# Design review: a minibinder against a Terrabacteria toxin

A tyrosine stood out from the target's sheet, in a patch of small and aliphatic side chains bordered by acidic ones. The target was a toxin from the Terrabacteria group, possibly a single domain of it, and the binder was a 94-residue miniprotein.

Target sequence: MEIFGSARKHGIADLDIAHAVDHAMAAGEQDDGKVVYLGPDRAGNMLEVVSVLRDDGTEIVIHAMWMRRIYETYLPDKGDTDG

Starting binder: DRLIAAADEGMRANGVPPAEIEATKRRLRRGEAVIIPETKVRLRDPDGREYDLRYLRIRADPEEGIVTLILFLRRVDSPEPVFVPPIRIRVPPN

This is the structural model for those sequences.
């Protein structure tokens, strides 16, 4: 997984980007080969991380920021009602 | 290597061809997250919706004892993005 300079534009540290991808709570393909991970940084803040997946299996992170509210409906159960 | 055996099982359950499974297991042993493109797998949910499995992302975490599989799906008859939670397989020490 490589991280491009465009992914650092919003001040998200590389280790927090990696943490959010490794601990993603939801993920999906937005466009052909462009995927989004929704997961926590090391402090527990939810991030949206965007990567480009290539046919050779390489992954390049091109965007990362605090998760926008429009993605909240994609997260699984928040857990409060189910324990 | 129970962790890698769990990854093997997860890949087979999601339709990954055996030849790709063996190459992927070698990369997982090195601690790599592995992306398998163009799986040709089609999945169907209980409501009858069909999805192409566009990519499968696999990571084995030996410290946590967990294999994580992320399925990147595309609904066959819709342009809407599909978001799913990852599949996490916990491998107990025994």
């Amino acid at each position: 997984m490589e991280i491009f300079g465009s992914a650092r534009k919003h001040g998200i540290a590389d280790l927090d980007i990696a943490h959010a991808v490794d601990h993603a709570m939801a993920a999906g393909e937005q466009d052909d080969g462009k995927v989004v991970y929704l997961g926590p940084d090391r402090a527990g803040n939810m991030l949206e991380v965007v990567s480009v997946l290539r046919d050779d299996g390489t992954e390049i992170v091109i965007h990362a920021m605090w998760m926008r509210r429009i993605y909240e409906t994609y997260l699984p159960d928040k857990g409060d009602t189910d324990g | 290597d129970r962790l890698i055996a769990a990854a093997d099982e997860g890949m087979r359950a999601n339709g990954v061809p055996p030849a790709e499974i063996e190459a992927t297991k070698r990369r997982l042993r090195r601690g790599e997250a592995v992306i398998i493109p163009e799986t040709k797998v089609r999945l169907r949910d209980p409501d009858g919706r069909e999805y192409d499995l566009r990519y499968l992302r696999i990571r084995a975490d030996p410290e946590e004892g967990i294999v994580t599989l992320i399925l990147f799906l595309r609904r066959v008859d819709s342009p809407e993005p599909v978001f799913v939670p990852p599949i996490r397989i916990r491998v107990p020490p025994n």

Every complex described here was modeled, and every binding outcome was predicted from those models rather than measured.

That tyrosine, target Y37, initially lay against binder R57, I70 and F72. Binder I35 reached target L53, while a loop carrying binder F83 ran alongside target A27 and G28. Each round made one swap in the parent, the best design up to that point.

## 1. I70->M

Swapping I70->M in the binder's fourth strand left predicted affinity about where it was. Both the branched isoleucine and the more flexible methionine rested on target Y37, suggesting that either nonpolar shape could serve. The parent was kept.

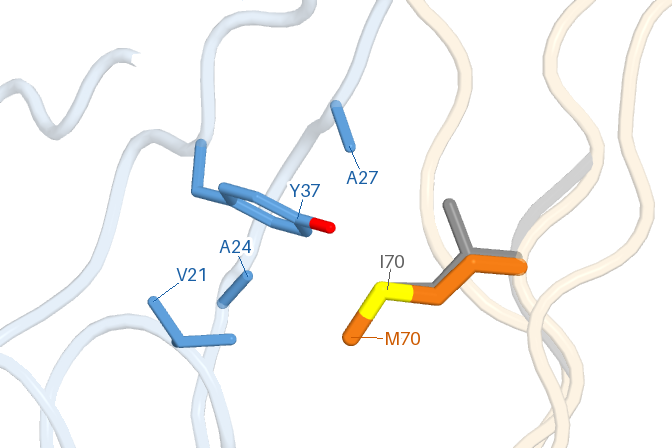
I70->M, with the old side chain in gray, the new one in orange, and target V21, A24, A27 and Y37 in blue. Dashes in these pictures mark polar contacts in a single prediction; some don't hold up in repeat predictions, and the text doesn't count them.

## 2. D1->S

With D1->S at its N-terminus, the binder was more likely to bind, by the model. Neither residue held a lasting contact with the target, and elsewhere binder Y55 came off target E29. Removing a negative charge might suit an acidic site, but the contacts did not explain the gain. This design became the parent.

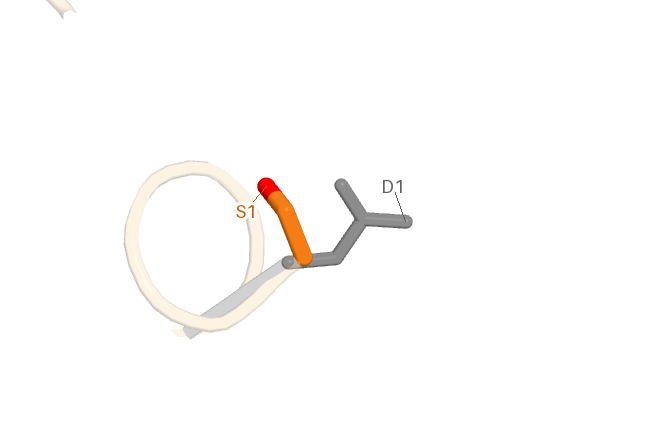
D1->S, with no target residue near enough to draw.

## 3. F72->S

Predicted affinity fell sharply with F72->S in the fourth strand. The phenylalanine had covered target A27, G28, V35, Y37 and L53, whereas serine offered only a hydrogen bond to target E29. The binder shifted, and its P37, Y55 and R57 each lost packing. A small polar group apparently could not replace a ring spread over a hydrophobic patch, and F72 stayed.

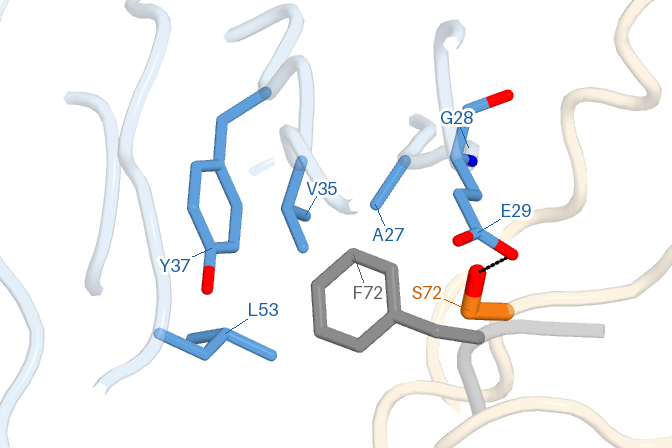
F72->S beside target A27, G28, E29, V35, Y37 and L53.

## 4. R57->F

The calculation strongly disfavored R57->F in the third strand. Arginine had lain against target Y37, hydrogen-bonded to it and formed a salt bridge with target E59. Phenylalanine gave up these interactions for contact with target L53, and packing changed at several other binder positions. The lost polar pairing was a likely cause. The swap was dropped.

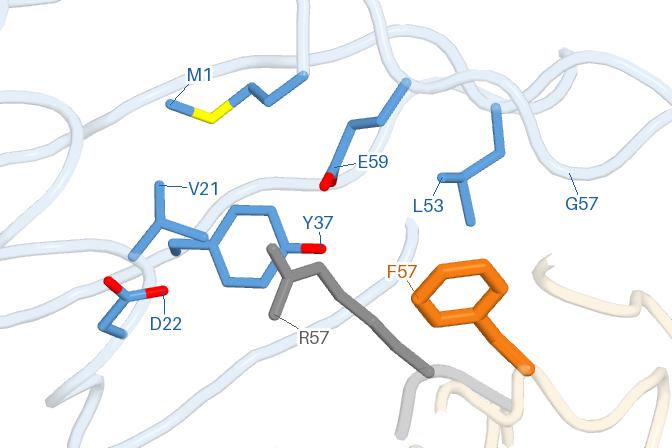
R57->F among target residues including D22, Y37, L53 and E59.

## 5. F83->E

F83->E, in the loop after the fourth strand, made the design less likely to bind, by the model. The ring had nestled among target A27, G28, V36, L38, Y71 and Y74, of which glutamate reached only Y74. Binder R57 also lost its hydrogen bond to target Y37. A carboxylate was probably a poor match for this largely nonpolar surface, and the parent kept F83.

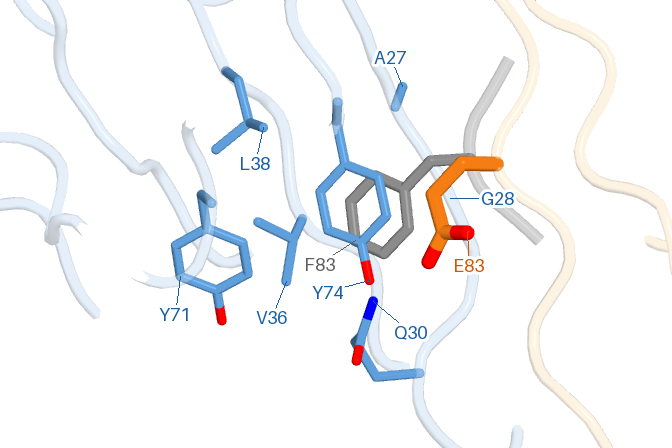
F83->E with target A27, G28, Q30, V36, L38, Y71 and Y74.

## 6. P62->A

The loop swap P62->A was neither favored nor disfavored by the calculation. Proline and alanine both lacked a stable contact with the target. Binder R88 picked up packing against target H23, to no evident benefit, and the parent stood.

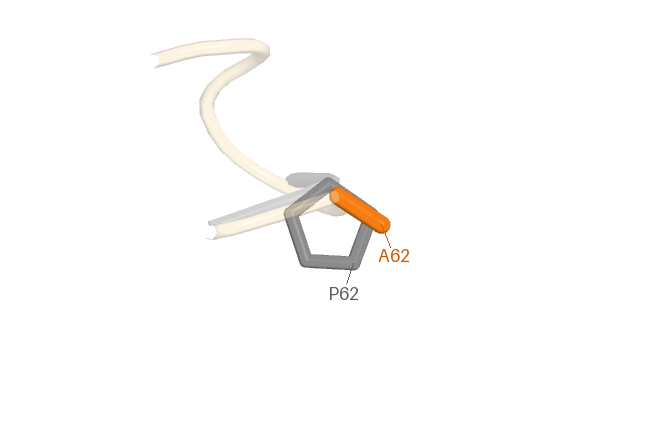
P62->A, with no target residue within drawing range.

## 7. I35->Y

Predicted affinity fell when I35->Y was made in the first strand. Isoleucine had touched target L53 and G57. Tyrosine kept L53, left G57, and hydrogen-bonded to target Y37 and E59, also leaning on the latter. Since those were the partners of binder R57, the bulky ring may have intruded on an existing polar network. The swap was not retained.

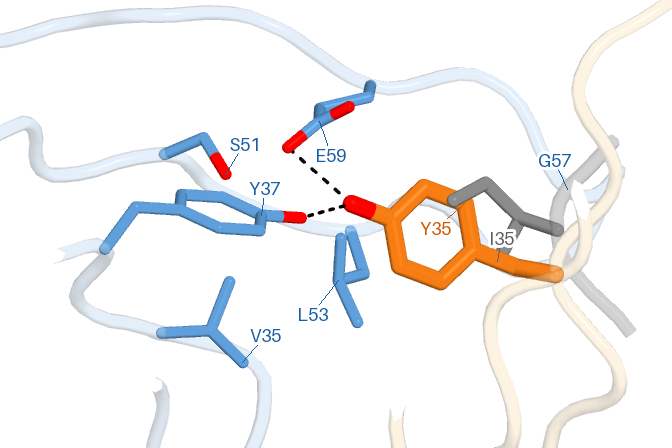
I35->Y near target V35, Y37, S51, L53, G57 and E59.

## 8. F83->M

By the model, the binder with F83->M was about as likely to bind as the parent. Methionine preserved contact with target A27, G28, L38 and Y74, and traded V36 and Y71 for A26. Set beside the glutamate result, this suggested that the loop position needed hydrophobic bulk more than an aromatic ring. F83 remained.

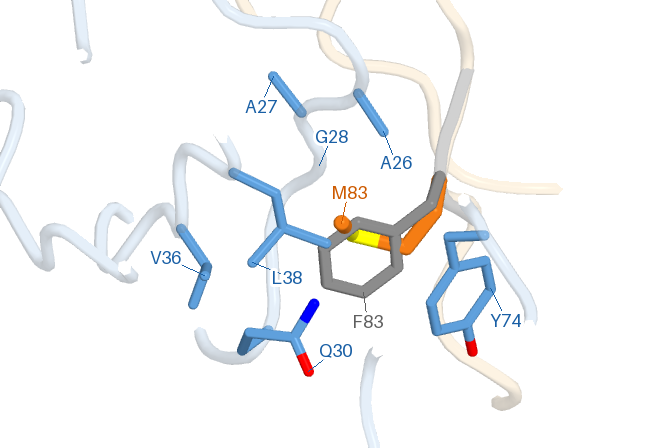
F83->M with target A26, A27, G28, Q30, V36, L38 and Y74.

## 9. I35->T

I35->T made little difference to predicted affinity. Threonine, branched like isoleucine, still met target L53, and its backbone hydrogen-bonded to that of target G57. Binder P37 came off target D55 and binder F72 off target L53, just as with tyrosine, so those losses alone were unlikely to explain round 7. The parent kept isoleucine.

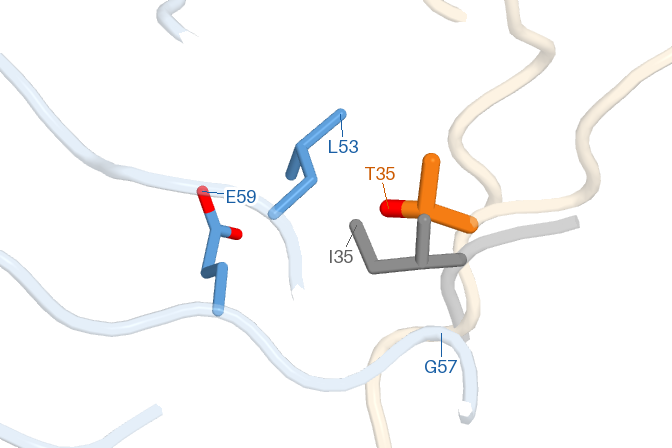
I35->T next to target L53, G57 and E59.

## 10. F72->H

F72->H left the design far less likely to bind, by the model. Histidine still lay on target V35 and Y37, and added hydrogen bonds to Y37 and the G28 backbone, but no longer packed against A27, G28 or L53. Binder I35 and P37 lost contacts too. As with serine, new hydrogen bonds seemed a poor exchange for nonpolar coverage, and the swap was discarded.

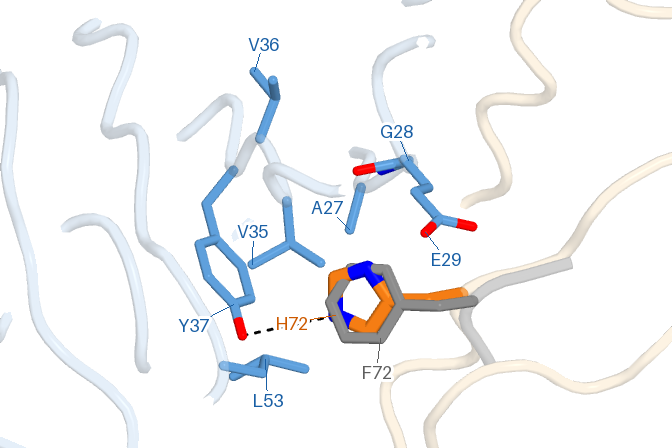
F72->H against target A27, G28, E29, V35, V36, Y37 and L53.

## 11. R74->M

The calculation was indifferent to R74->M in the fourth strand. Arginine had formed a salt bridge with target E29, which methionine merely grazed. That charge pair appeared dispensable, perhaps because water competes well for charges at the edge of an interface. The parent was unchanged.

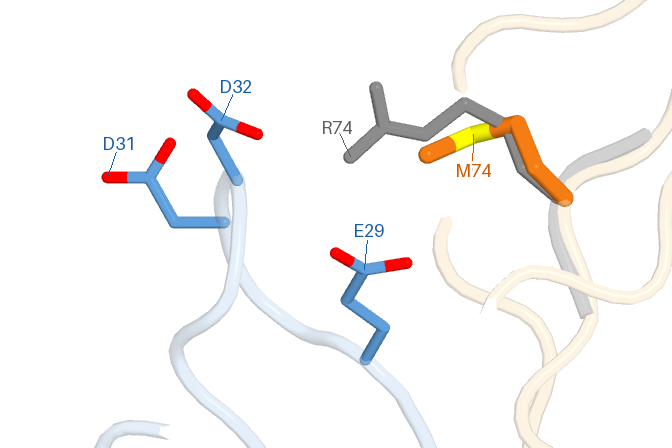
R74->M near target E29, D31 and D32.

## 12. P37->Q

Predicted affinity rose with P37->Q in the binder's first strand. Proline had rested on target D55, while glutamine hydrogen-bonded to the backbone of target R54. Further hydrogen bonds appeared from binder R27 to the target D56 backbone, between the backbones of binder I35 and target G57, and from binder Y55 to target E29. Binder Y55 and F72 gave up packing on target G33 and L53, respectively.

Replacing the rigid proline may have let the strand settle against the target's R54 to G57 turn. The new parent carried both S1 and Q37.

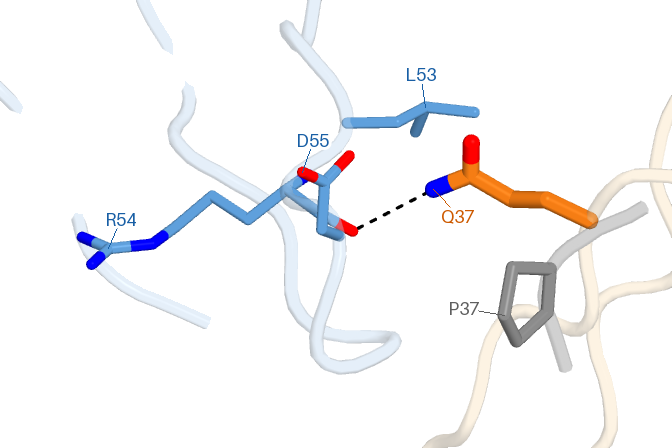
P37->Q alongside target L53, R54 and D55.

## 13. V84->T

After the loop swap V84->T, predicted affinity held steady. Both residues made the same backbone-to-backbone hydrogen bond with target A27, which plausibly explained why a polar side chain of similar shape mattered so little. Valine was retained.

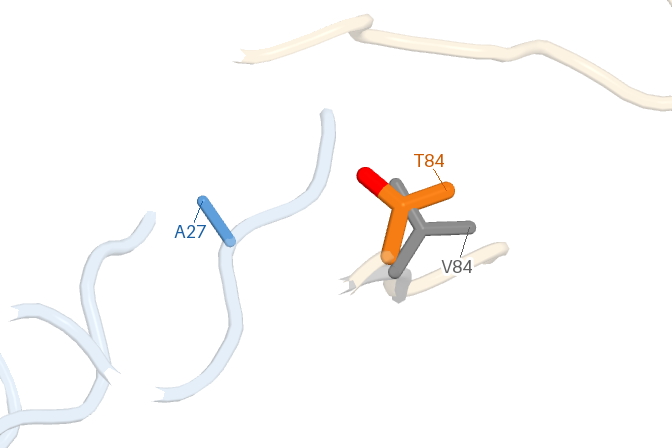
V84->T beside target A27.

## 14. I35->Y

Tried on the parent carrying Q37, I35->Y was heavily disfavored by the calculation. Tyrosine again hydrogen-bonded to target Y37 and E59, but this time it cost the backbone bond to target G57 as well as the packing there. The bond from binder R27 to target D56 also disappeared. The penalty may have exceeded that of round 7 because this parent had a closer fit to lose. I35 stayed.

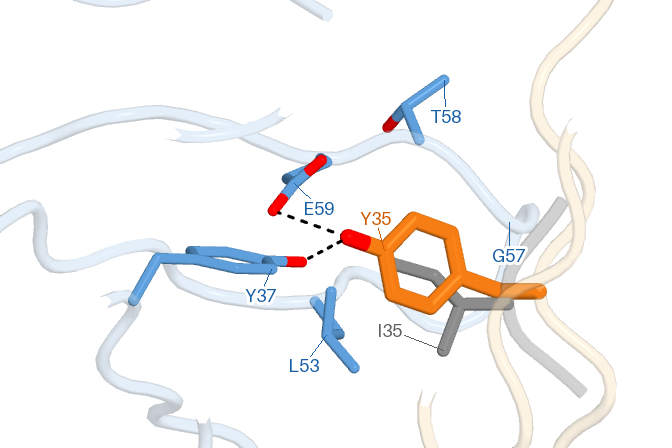
I35->Y with target Y37, L53, G57, T58 and E59.

## 15. E63->R

Reversing a loop charge with E63->R left the binder no more or less likely to bind, by the model. Neither side chain engaged the target consistently. Extra positive charge was therefore apparently not enough in itself, even against an acidic site, and the swap was set aside.

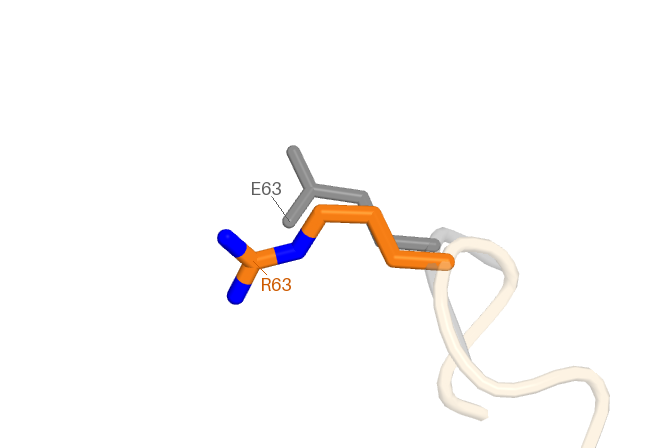
E63->R, with no target residue close enough to appear.

## 16. R88->Q

R88->Q, in the fifth strand, scarcely moved predicted affinity. Arginine had donated hydrogen bonds to the backbone of target D22 and A24, while glutamine found no regular partner. Those bonds seemed to contribute little, though the parent kept R88.

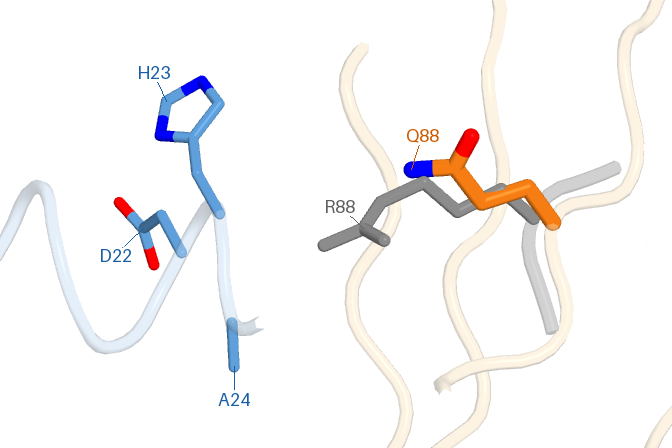
R88->Q near target D22, H23 and A24.

## 17. R59->A

The calculation showed no real preference between R59->A and the parent. Shortening this third-strand side chain removed a salt bridge with target D22 and put nothing in its place. Like binder R74, and unlike R57, this arginine appeared replaceable. The swap was not carried forward.

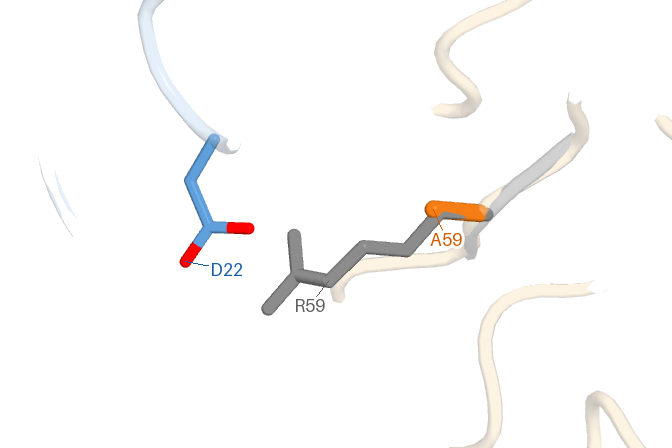
R59->A with target D22.

## 18. P85->I

Predicted affinity was essentially unchanged by P85->I. The loop proline had only brushed target M25, A26 and P76, and isoleucine sat more firmly on P76. That added nonpolar contact brought no clear gain, so proline remained.

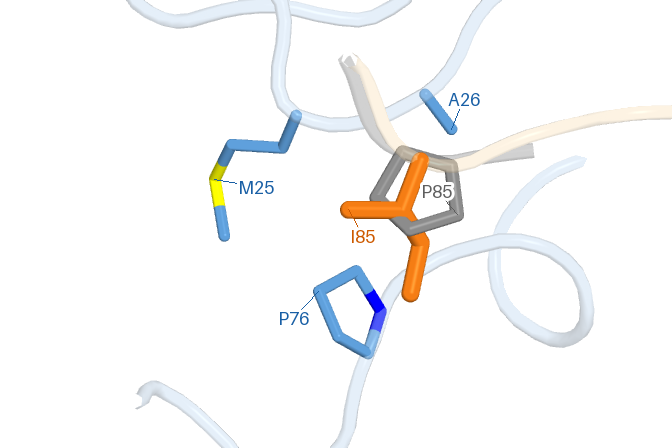
P85->I beside target M25, A26 and P76.

## 19. R88->M

With R88->M, the design was roughly as likely to bind as before, by the model. Methionine lost the hydrogen bonds to the target D22 and A24 backbone, while binder R57 gained a salt bridge to D22 and binder R59 a bond to its backbone. These may have compensated, although the glutamate-free, neutral glutamine of round 16 had been tolerated without them. The parent stood.

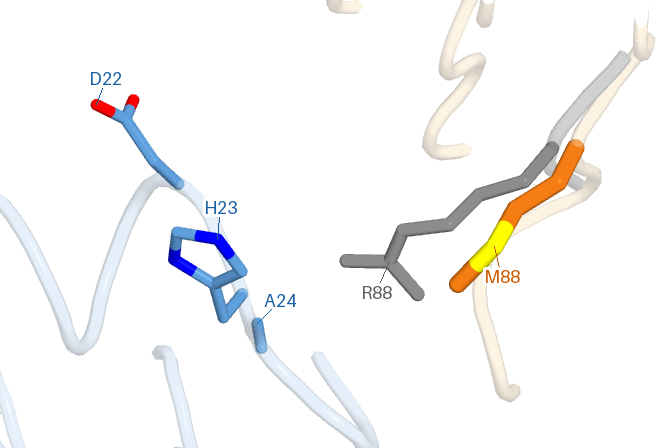
R88->M near target D22, H23 and A24.

## The resulting design

The best design was the parent from round 12, carrying D1->S and P37->Q. The calculation favored it by a wide margin over the start, and its interface was predicted with confidence.

Final binder: SRLIAAADEGMRANGVPPAEIEATKRRLRRGEAVIIQETKVRLRDPDGREYDLRYLRIRADPEEGIVTLILFLRRVDSPEPVFVPPIRIRVPPN

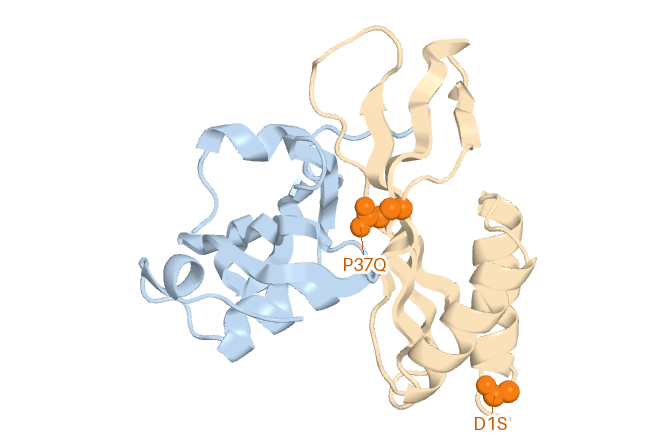
The whole final complex, with the target in pale blue, the binder in pale orange, and the side chains changed by D1->S and P37->Q as orange spheres.

## What this target wants from a binder

The predictions favored hydrophobic anchors at binder positions 72 and 83. Position 72 did best with phenylalanine over target A27, G28, V35 and Y37, while position 83 accepted phenylalanine or methionine against target L38 and Y74. They also favored arginine at binder position 57, where it linked target Y37 and E59.

Along the target's R54 to G57 turn, the model preferred a compact, branched residue at binder position 35, either isoleucine or threonine, and glutamine over proline at binder position 37. Serine was favored over aspartate at the N-terminus, for no reason visible in the contacts.

Binder R59, R74 and R88 could each be replaced singly at little predicted cost, and binder positions 62, 63, 70, 84 and 85 tolerated the swaps tried. The changes to avoid, by the model, were polar residues at binder position 72, a negative charge at 83, a nonpolar ring at 57 and a bulky tyrosine at 35, even where they brought new hydrogen bonds.